The starting design is a 121-residue nanobody set against a GNAT superfamily N-acetyltransferase from Streptomyces. The structures and binding effects described here all come from computation, and none has been measured.

Target sequence: MRRAHGDDEVRNWFSYVVVPKCETWVAVAEGSVIGLLVLDGEELEQLYLDPSWRGRGVGDRFMDLAKQQRPDGLGLWTFQVNGPAQRFYERHGFIAVEHTDGLRNEEHEPDVRYTWQPHE

Starting nanobody: DVQLQESGGGSVQAGGSLTLSCTASGLRLNLNTMGWYRQAPGKERELIATITFNGITVYKDSVQGRFIITRDNTGDNTKSTVTLQMNRLKPEDTAVYYCNTESLLTKKETWGQGTRVTVSS

The predicted pose of the binder on its target:
Amino acid sequence: MRRAHGDDEVRNWFSYVVVPKCETWVAVAEGSVIGLLVLDGEELEQLYLDPSWRGRGVGDRFMDLAKQQRPDGLGLWTFQVNGPAQRFYERHGFIAVEHTDGLRNEEHEPDVRYTWQPHE
Amino acid sequence: DVQLQESGGGSVQAGGSLTLSCTASGLRLNLNTMGWYRQAPGKERELIATITFNGITVYKDSVQGRFIITRDNTGDNTKSTVTLQMNRLKPEDTAVYYCNTESLLTKKETWGQGTRVTVSS
């Protein structure tokens, strides 16, 4: 089972090329891949940005794109220790709905469930 | 208001290449993202590629590596030309392709008239 665990994990290009059910978007700048967005159903599985390109609006673009592709809502998991990711998702209208002790994830790290819904 | 003029398109055999072009005219185009959507028969319109004023591109994985989007801007930000180079075309790329702009400030979109691309096996 795949989960979004913040942007400090590097995803190997070959991993997502062989997962045909996921919708993947690739950001490119200066001839290089600088980011990935992976959606699986209504799950935001991955949002990765090259460290040298962070803070330049690419993440905001990926989030806008994700919401455009999933207008009925999105969900994701991130670790509780990942304060920057949590602030990023909250700035984009995600709300924490469950905090866990992490016993069911591979890292055994406490995580948090975030969801986003369009305004009503 | 932004005005769009599309060109290109046509029919090719599978494996072939085509280039689509879209010129936007308006004010402060540095505040607009541009991109391409397509709509195959019986399918919903889907975004396939976008490009910012500064050249950051985002591609759907189904076209990444085969399609290349580029953008040339005038220095006064009143014209931008976006080009979609489509290589190694497949029959499933058959669709009407639409140029699009979106204002980063207002989120207002402007759409081209659509350009048909047909890829035969």

Residues are numbered sequentially along each chain, not by an antibody scheme. The nanobody lies along a target strand, where Thr57 and Tyr59 of its CDR2 and Asp61 of its framework form backbone hydrogen bonds with the target's Val28, Val26 and Thr24, respectively. The binder's Leu47, Val58 and Lys60 rest on the target's Trp25. On a neighbouring target helix, Arg61 meets the binder's Thr33, Thr52 and Leu104, Asp64 forms a salt bridge with the binder's Lys107, and Gln68 hydrogen-bonds to the binder's Tyr37.

Each candidate carries one mutation and is compared with the template, the best design so far.

We begin with isoleucine in place of Gly55, a CDR2 residue that only grazes the target's Val28. This mutation is predicted to strongly disfavor binding. No reliable pose emerges, so there are no new contacts to read. One possibility is that isoleucine, which branches right next to the backbone, cannot adopt the conformation the loop needs. The starting design remains the template.

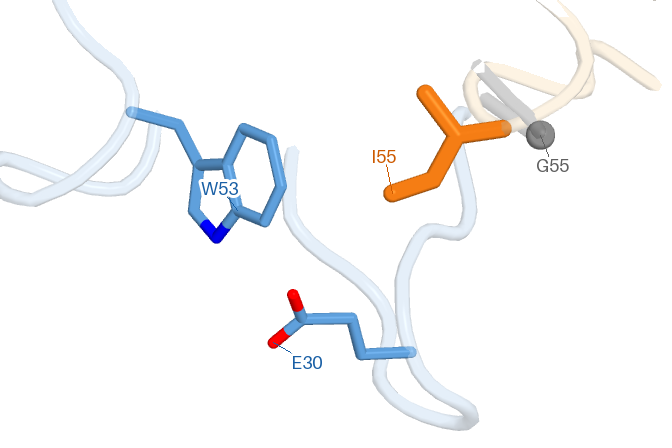
Isoleucine in place of the binder's Gly55, near Glu30 and Trp53, with the old side chain gray, the new one orange and target residues blue. These views use one predicted model apiece and draw its polar contacts as dashes; some don't hold up in repeat predictions, and the text doesn't count them.

In CDR3, a candidate puts glutamine in place of Leu104, which packs against the target's Arg61. Given this mutation, it is expected to surpass the template in binding. The glutamine makes only a glancing contact with the target's Asp64, too little to explain the gain, though a polar amide plausibly suits this charged stretch of helix better than leucine does. Gln104 is carried forward.

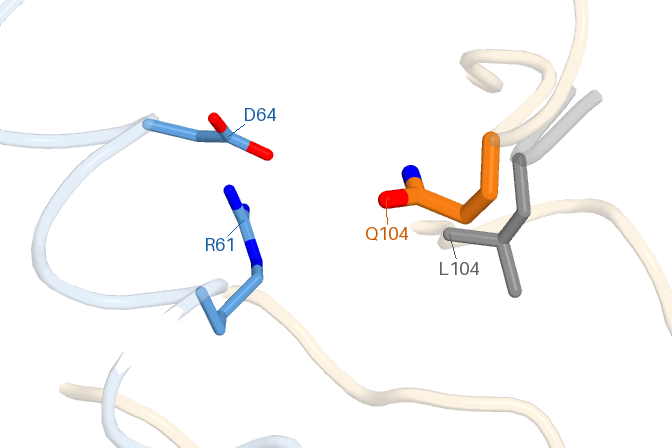
Glutamine in place of the binder's Leu104, with the target's Arg61 and Asp64.

Next comes histidine in place of Ile56, a CDR2 residue that sits against the target's Trp53 and Val58. This candidate is predicted to be a far worse binder than the template, and it cannot be placed on the target with confidence. A polar ring is probably a poor substitute for an aliphatic side chain on this hydrophobic patch. Ile56 stays.

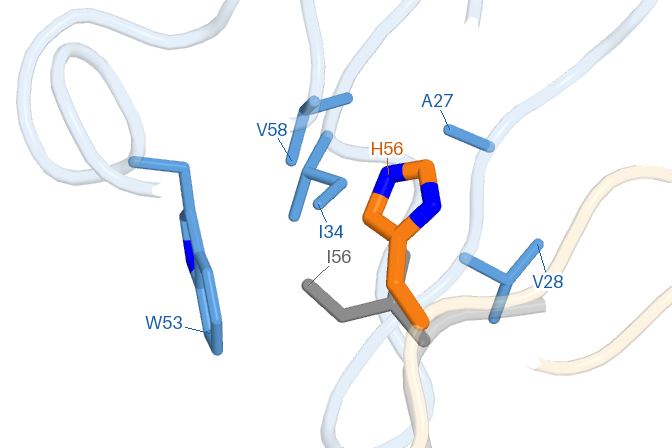
Histidine in place of the binder's Ile56, laid onto the template's pose, among target residues including Ile34, Trp53 and Val58.

Returning to the binder's Gly55 and its faint contact with the target's Val28, we consider leucine in its place. We'd expect binding on par with the template's, so glycine is retained. Leucine also just brushes Val28. It is the same size as isoleucine but branches farther from the backbone, which suggests that shape matters more than bulk here, although the two were tested on slightly different templates.

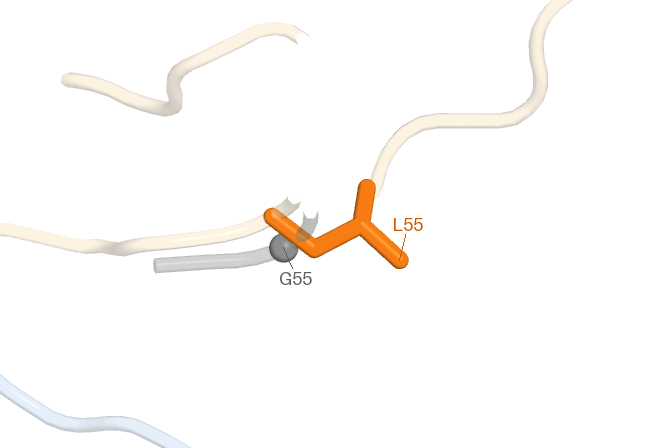
Leucine in place of the binder's Gly55, with no target residue close enough to draw.

Another candidate has phenylalanine in place of Tyr59, the CDR2 residue that pairs its backbone with the target's Val26 and leans on Val28. The mutation disfavors binding in the prediction and is set aside. The backbone bond survives but the Val28 contact disappears, and a new salt bridge between the binder's Glu102 and the target's Arg61 does not rescue the candidate. As only a hydroxyl has been removed, that polar group may be useful here.

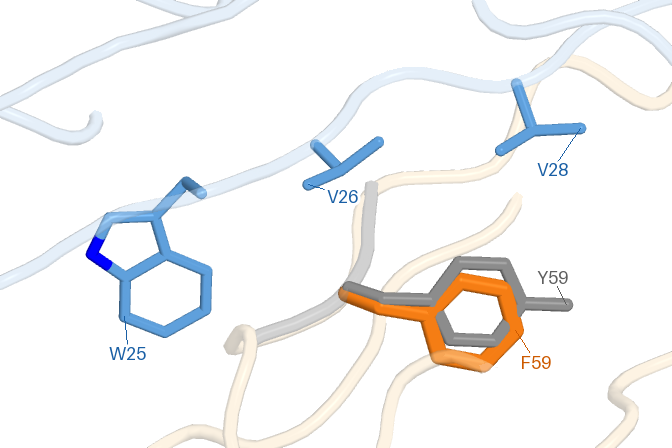
Phenylalanine in place of the binder's Tyr59, beside the target's Trp25, Val26 and Val28.

The same position, with its contacts to the target's Val26 and Val28, can also be given tryptophan in place of Tyr59. This candidate is expected to fall short of the template. It keeps the backbone bond to Val26 but no longer packs on Val28. Nearby, the binder's Thr57 loses its side-chain hydrogen bond to Val28, and the binder's Gln64 comes away from Val26. The larger ring seems to unsettle its neighbours, and tyrosine stays.

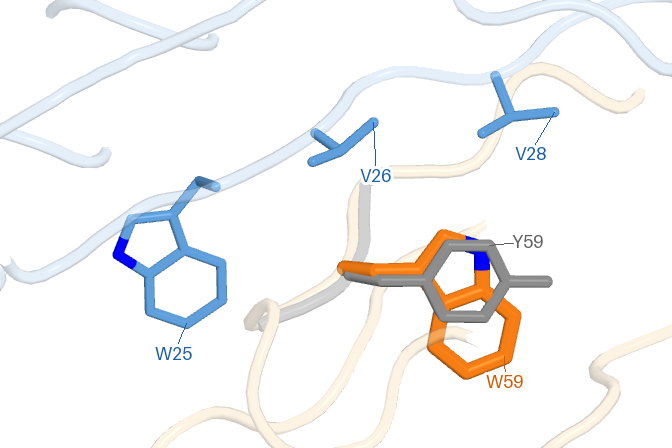
Tryptophan in place of the binder's Tyr59, beside the target's Trp25, Val26 and Val28.

Two positions earlier in CDR2, we try glutamine in place of Thr57, which hydrogen-bonds to the backbone of the target's Val28 through both its own backbone and its hydroxyl. The candidate is modelled as a better binder than the template. Glutamine preserves the backbone pairing and trades the hydroxyl's bond for packing against Val28. A longer, flexible side chain with a polar tip may suit this strand edge, though the contacts alone do not establish why. Gln57 joins Gln104 in the template.

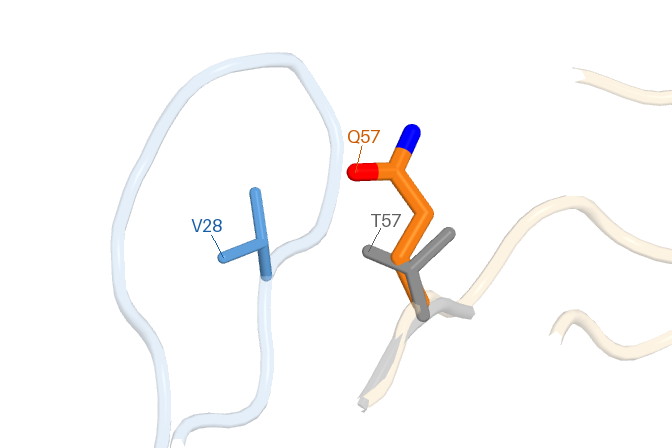
Glutamine in place of the binder's Thr57, with the target's Val28.

From that template comes a candidate with glutamate in place of Gln57, which pairs with and packs on the target's Val28. We'd expect it to bind about as well as the template. Both contacts persist, while the binder's Thr33 loses its hydrogen bond to the target's Arg61. Glutamate has nearly the shape of glutamine, and its charge appears to make little net difference. Gln57 is kept.

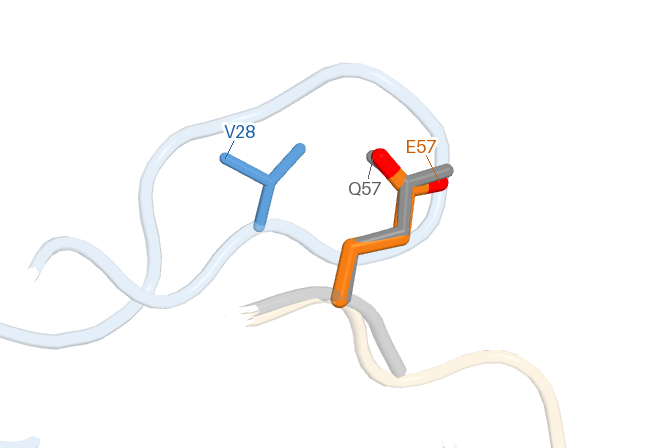
Glutamate in place of the binder's Gln57, with the target's Val28.

Now consider phenylalanine in place of the binder's Val58, a CDR2 residue resting on the target's Trp25 and Ala27. This mutation is predicted to favor binding. The ring keeps Ala27, gives up Trp25 and reaches the target's Val58, Arg61, Phe62 and Leu65. It probably fills a largely hydrophobic space between strand and helix that valine only partly occupied. The binder's Thr33 again loses its bond to the target's Arg61, at no evident cost, and Phe58 enters the template.

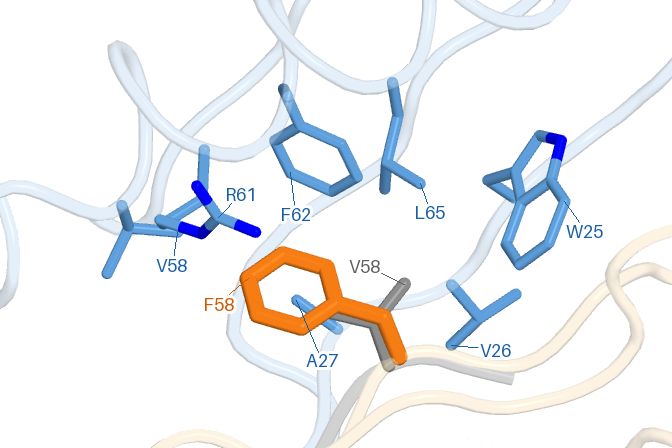
Phenylalanine in place of the binder's Val58, among target residues including Ala27, Val58, Arg61, Phe62 and Leu65.

Back in CDR3, a candidate carries arginine in place of Glu102, which hardly reaches the target's Arg61. With this charge reversal, it is expected to equal the template in binding. The arginine forms a salt bridge with the target's Asp64 and packs against Gln68. Such contacts may do little more than repay the cost of displacing water and immobilizing a long side chain. Glu102 remains.

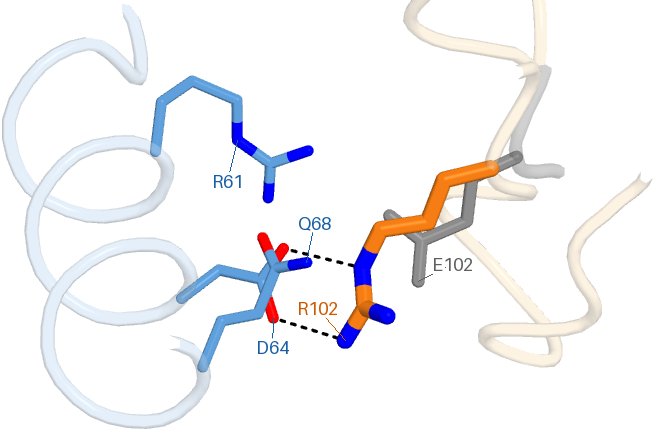
Arginine in place of the binder's Glu102, with the target's Arg61, Asp64 and Gln68.

The next mutation is lysine in place of Ile56, which in this template packs on the target's Trp53. The candidate is predicted to be a much poorer binder, with no dependable pose, and is dropped. Together with the histidine result, this suggests that the patch needs a nonpolar partner. The positive charge of the target's nearby Arg61 may add to the difficulty for lysine.

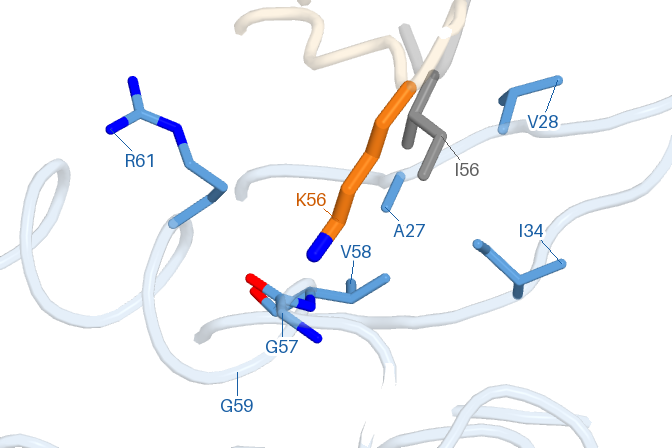
Lysine in place of the binder's Ile56, laid onto the template's pose, near target residues including Ile34, Val58 and Arg61.

We then take asparagine in place of Tyr59, still paired with the target's Val26 and leaning on Val28. Here we'd expect binding comparable to the template's, so tyrosine is retained. Asparagine holds the backbone bond but lacks the Val28 contact, just as phenylalanine and tryptophan did. Losing that contact therefore cannot by itself explain their poorer showing. A small polar side chain may be an acceptable alternative, though the template has also changed since those comparisons.

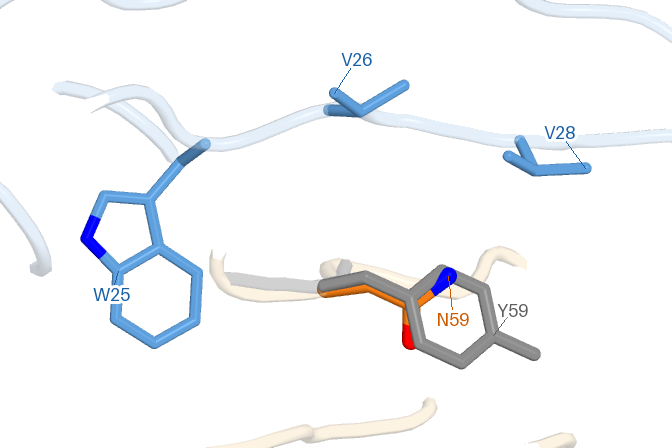
Asparagine in place of the binder's Tyr59, beside the target's Trp25, Val26 and Val28.

Another CDR3 candidate has arginine in place of Lys107, the salt-bridge partner of the target's Asp64. The predicted influence on binding is neutral. Arginine maintains the bridge but also brings its positive charge close to the target's Arg61, which could offset any benefit from its broader charged group. The template keeps lysine.

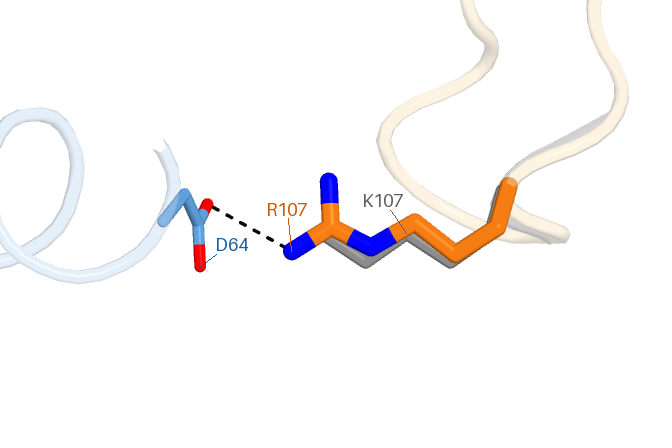
Arginine in place of the binder's Lys107, with the target's Asp64.

Revisiting the binder's Glu102, at the fringe of the target's Arg61, we put tyrosine in its place. This candidate is expected to match the template and is not adopted. The ring lies against the target's Asp64 and Gln68, while the binder's Gln104 gains contact with the target's Arg61 and the binder's Glu109 hydrogen-bonds to Gln68. With acidic, basic and aromatic residues all faring alike, position 102 appears to contribute little, even when it adds contacts.

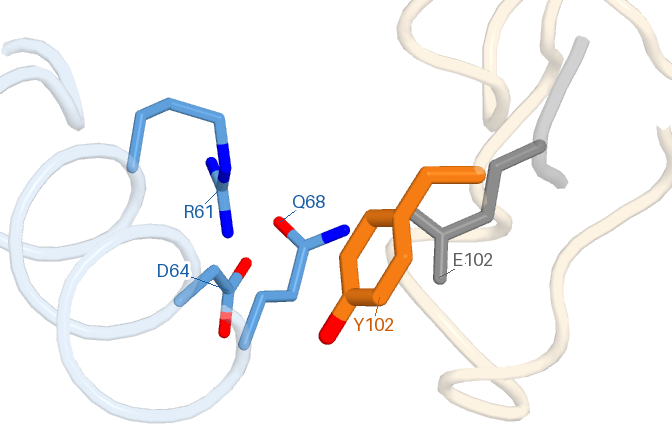
Tyrosine in place of the binder's Glu102, with the target's Arg61, Asp64 and Gln68.

A further candidate has glycine in place of Tyr59, removing the side chain that meets the target's Val28 beside the backbone bond to Val26. It is modelled as a far worse binder than the template. That bond remains, but the Val28 contact goes, the binder's Asp61 loses a hydrogen bond to the target's Thr24, and the binder's Gln64 parts from Val26. Since asparagine is tolerated, the likely problem is glycine's flexibility, which could loosen this whole segment. Tyr59 stays.

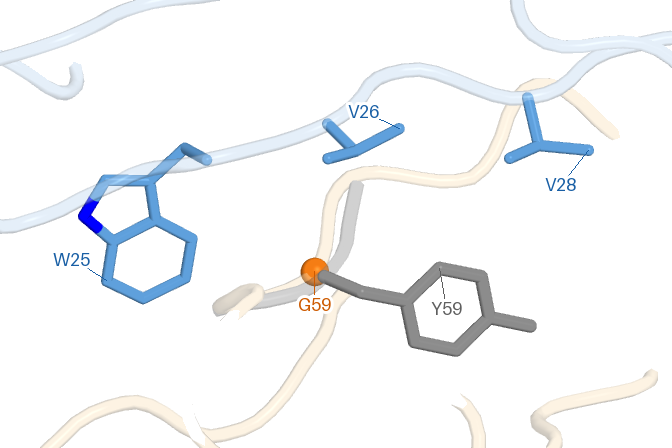
Glycine in place of the binder's Tyr59, beside the target's Trp25, Val26 and Val28.

We also examine leucine in place of Gln57, whose contact in the current template is its backbone bond with the target's Val28. We'd expect binding weaker than the template's. Leucine retains that bond and packs against Val28, so the contacts do not account for the decline. Because glutamine and glutamate perform alike, the preference may be for an unbranched stem with a polar end. Glutamine is kept.

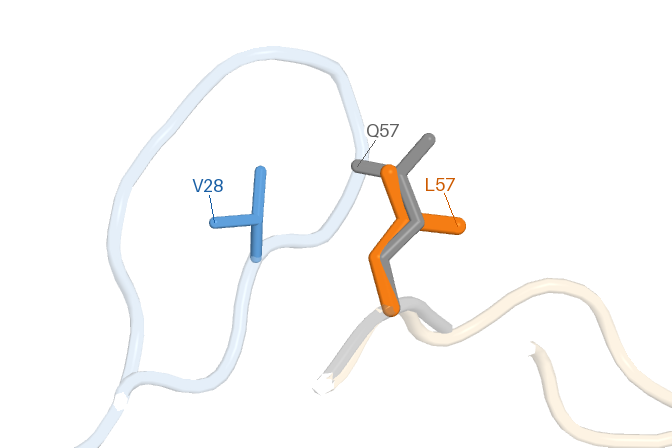
Leucine in place of the binder's Gln57, with the target's Val28.

Now take arginine in place of Gly55, the CDR2 residue that skims the target's Val28. This mutation has no appreciable predicted effect on binding, and the template is unchanged. Like leucine, arginine scarcely meets Val28. The position seems to have room for a large side chain, which supports the idea that isoleucine's trouble lies in branching next to the backbone.

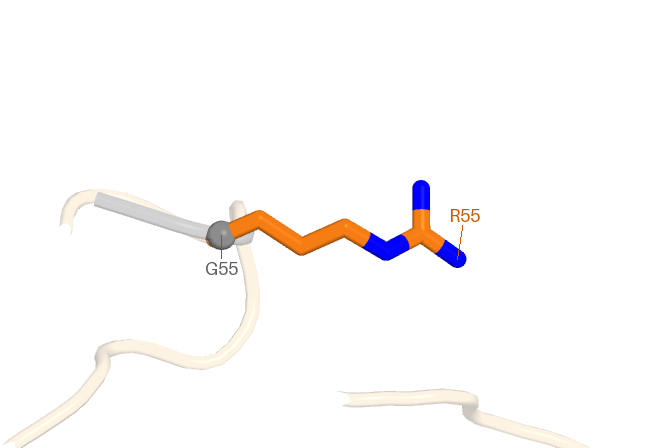
Arginine in place of the binder's Gly55, with no target residue close enough to draw.

The best design overall combines glutamine in place of Thr57, phenylalanine in place of Val58 and glutamine in place of Leu104. It is predicted to bind far better than the starting nanobody, with a confidently modelled interface in which its Gln104 now hydrogen-bonds to the target's Arg61.

Final nanobody: DVQLQESGGGSVQAGGSLTLSCTASGLRLNLNTMGWYRQAPGKERELIATITFNGIQFYKDSVQGRFIITRDNTGDNTKSTVTLQMNRLKPEDTAVYYCNTESQLTKKETWGQGTRVTVSS

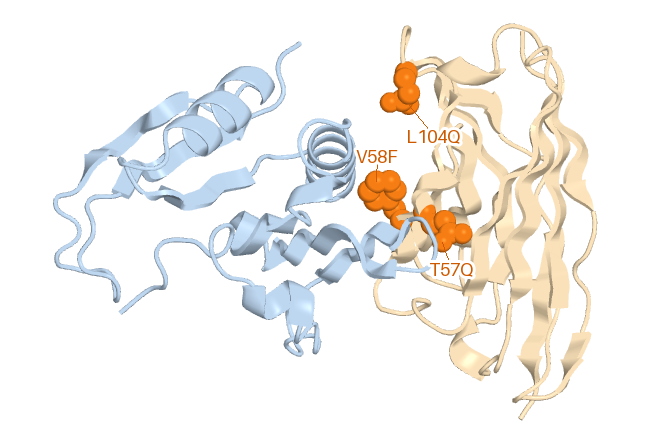
The whole final complex, with the target pale blue, the binder pale orange and the side chains that differ from the start as orange spheres.

For this target, the predictions favor a binder that pairs its backbone with the strand at Val28, Val26 and Thr24, through binder positions 57, 59 and 61. Along that segment, the binder does best with isoleucine at 56 against the target's Trp53, glutamine or glutamate at 57, phenylalanine at 58 reaching toward the target's Phe62 and Leu65, and tyrosine or asparagine at 59. Facing the helix's charged residues, the predictions favor glutamine at binder position 104 and accept lysine or arginine at 107, opposite the target's Asp64. The binder's Leu47 and Lys60 on the target's Trp25, and its Tyr37 on the target's Gln68, persist but are untested.

The binder residues to avoid, by these predictions, are isoleucine at 55, histidine or lysine at 56 and glycine at 59, and to a lesser degree leucine at 57 and phenylalanine or tryptophan at 59. Extra contacts from position 102 bring no computed gain, whereas filling the hydrophobic space between the target's strand and helix does.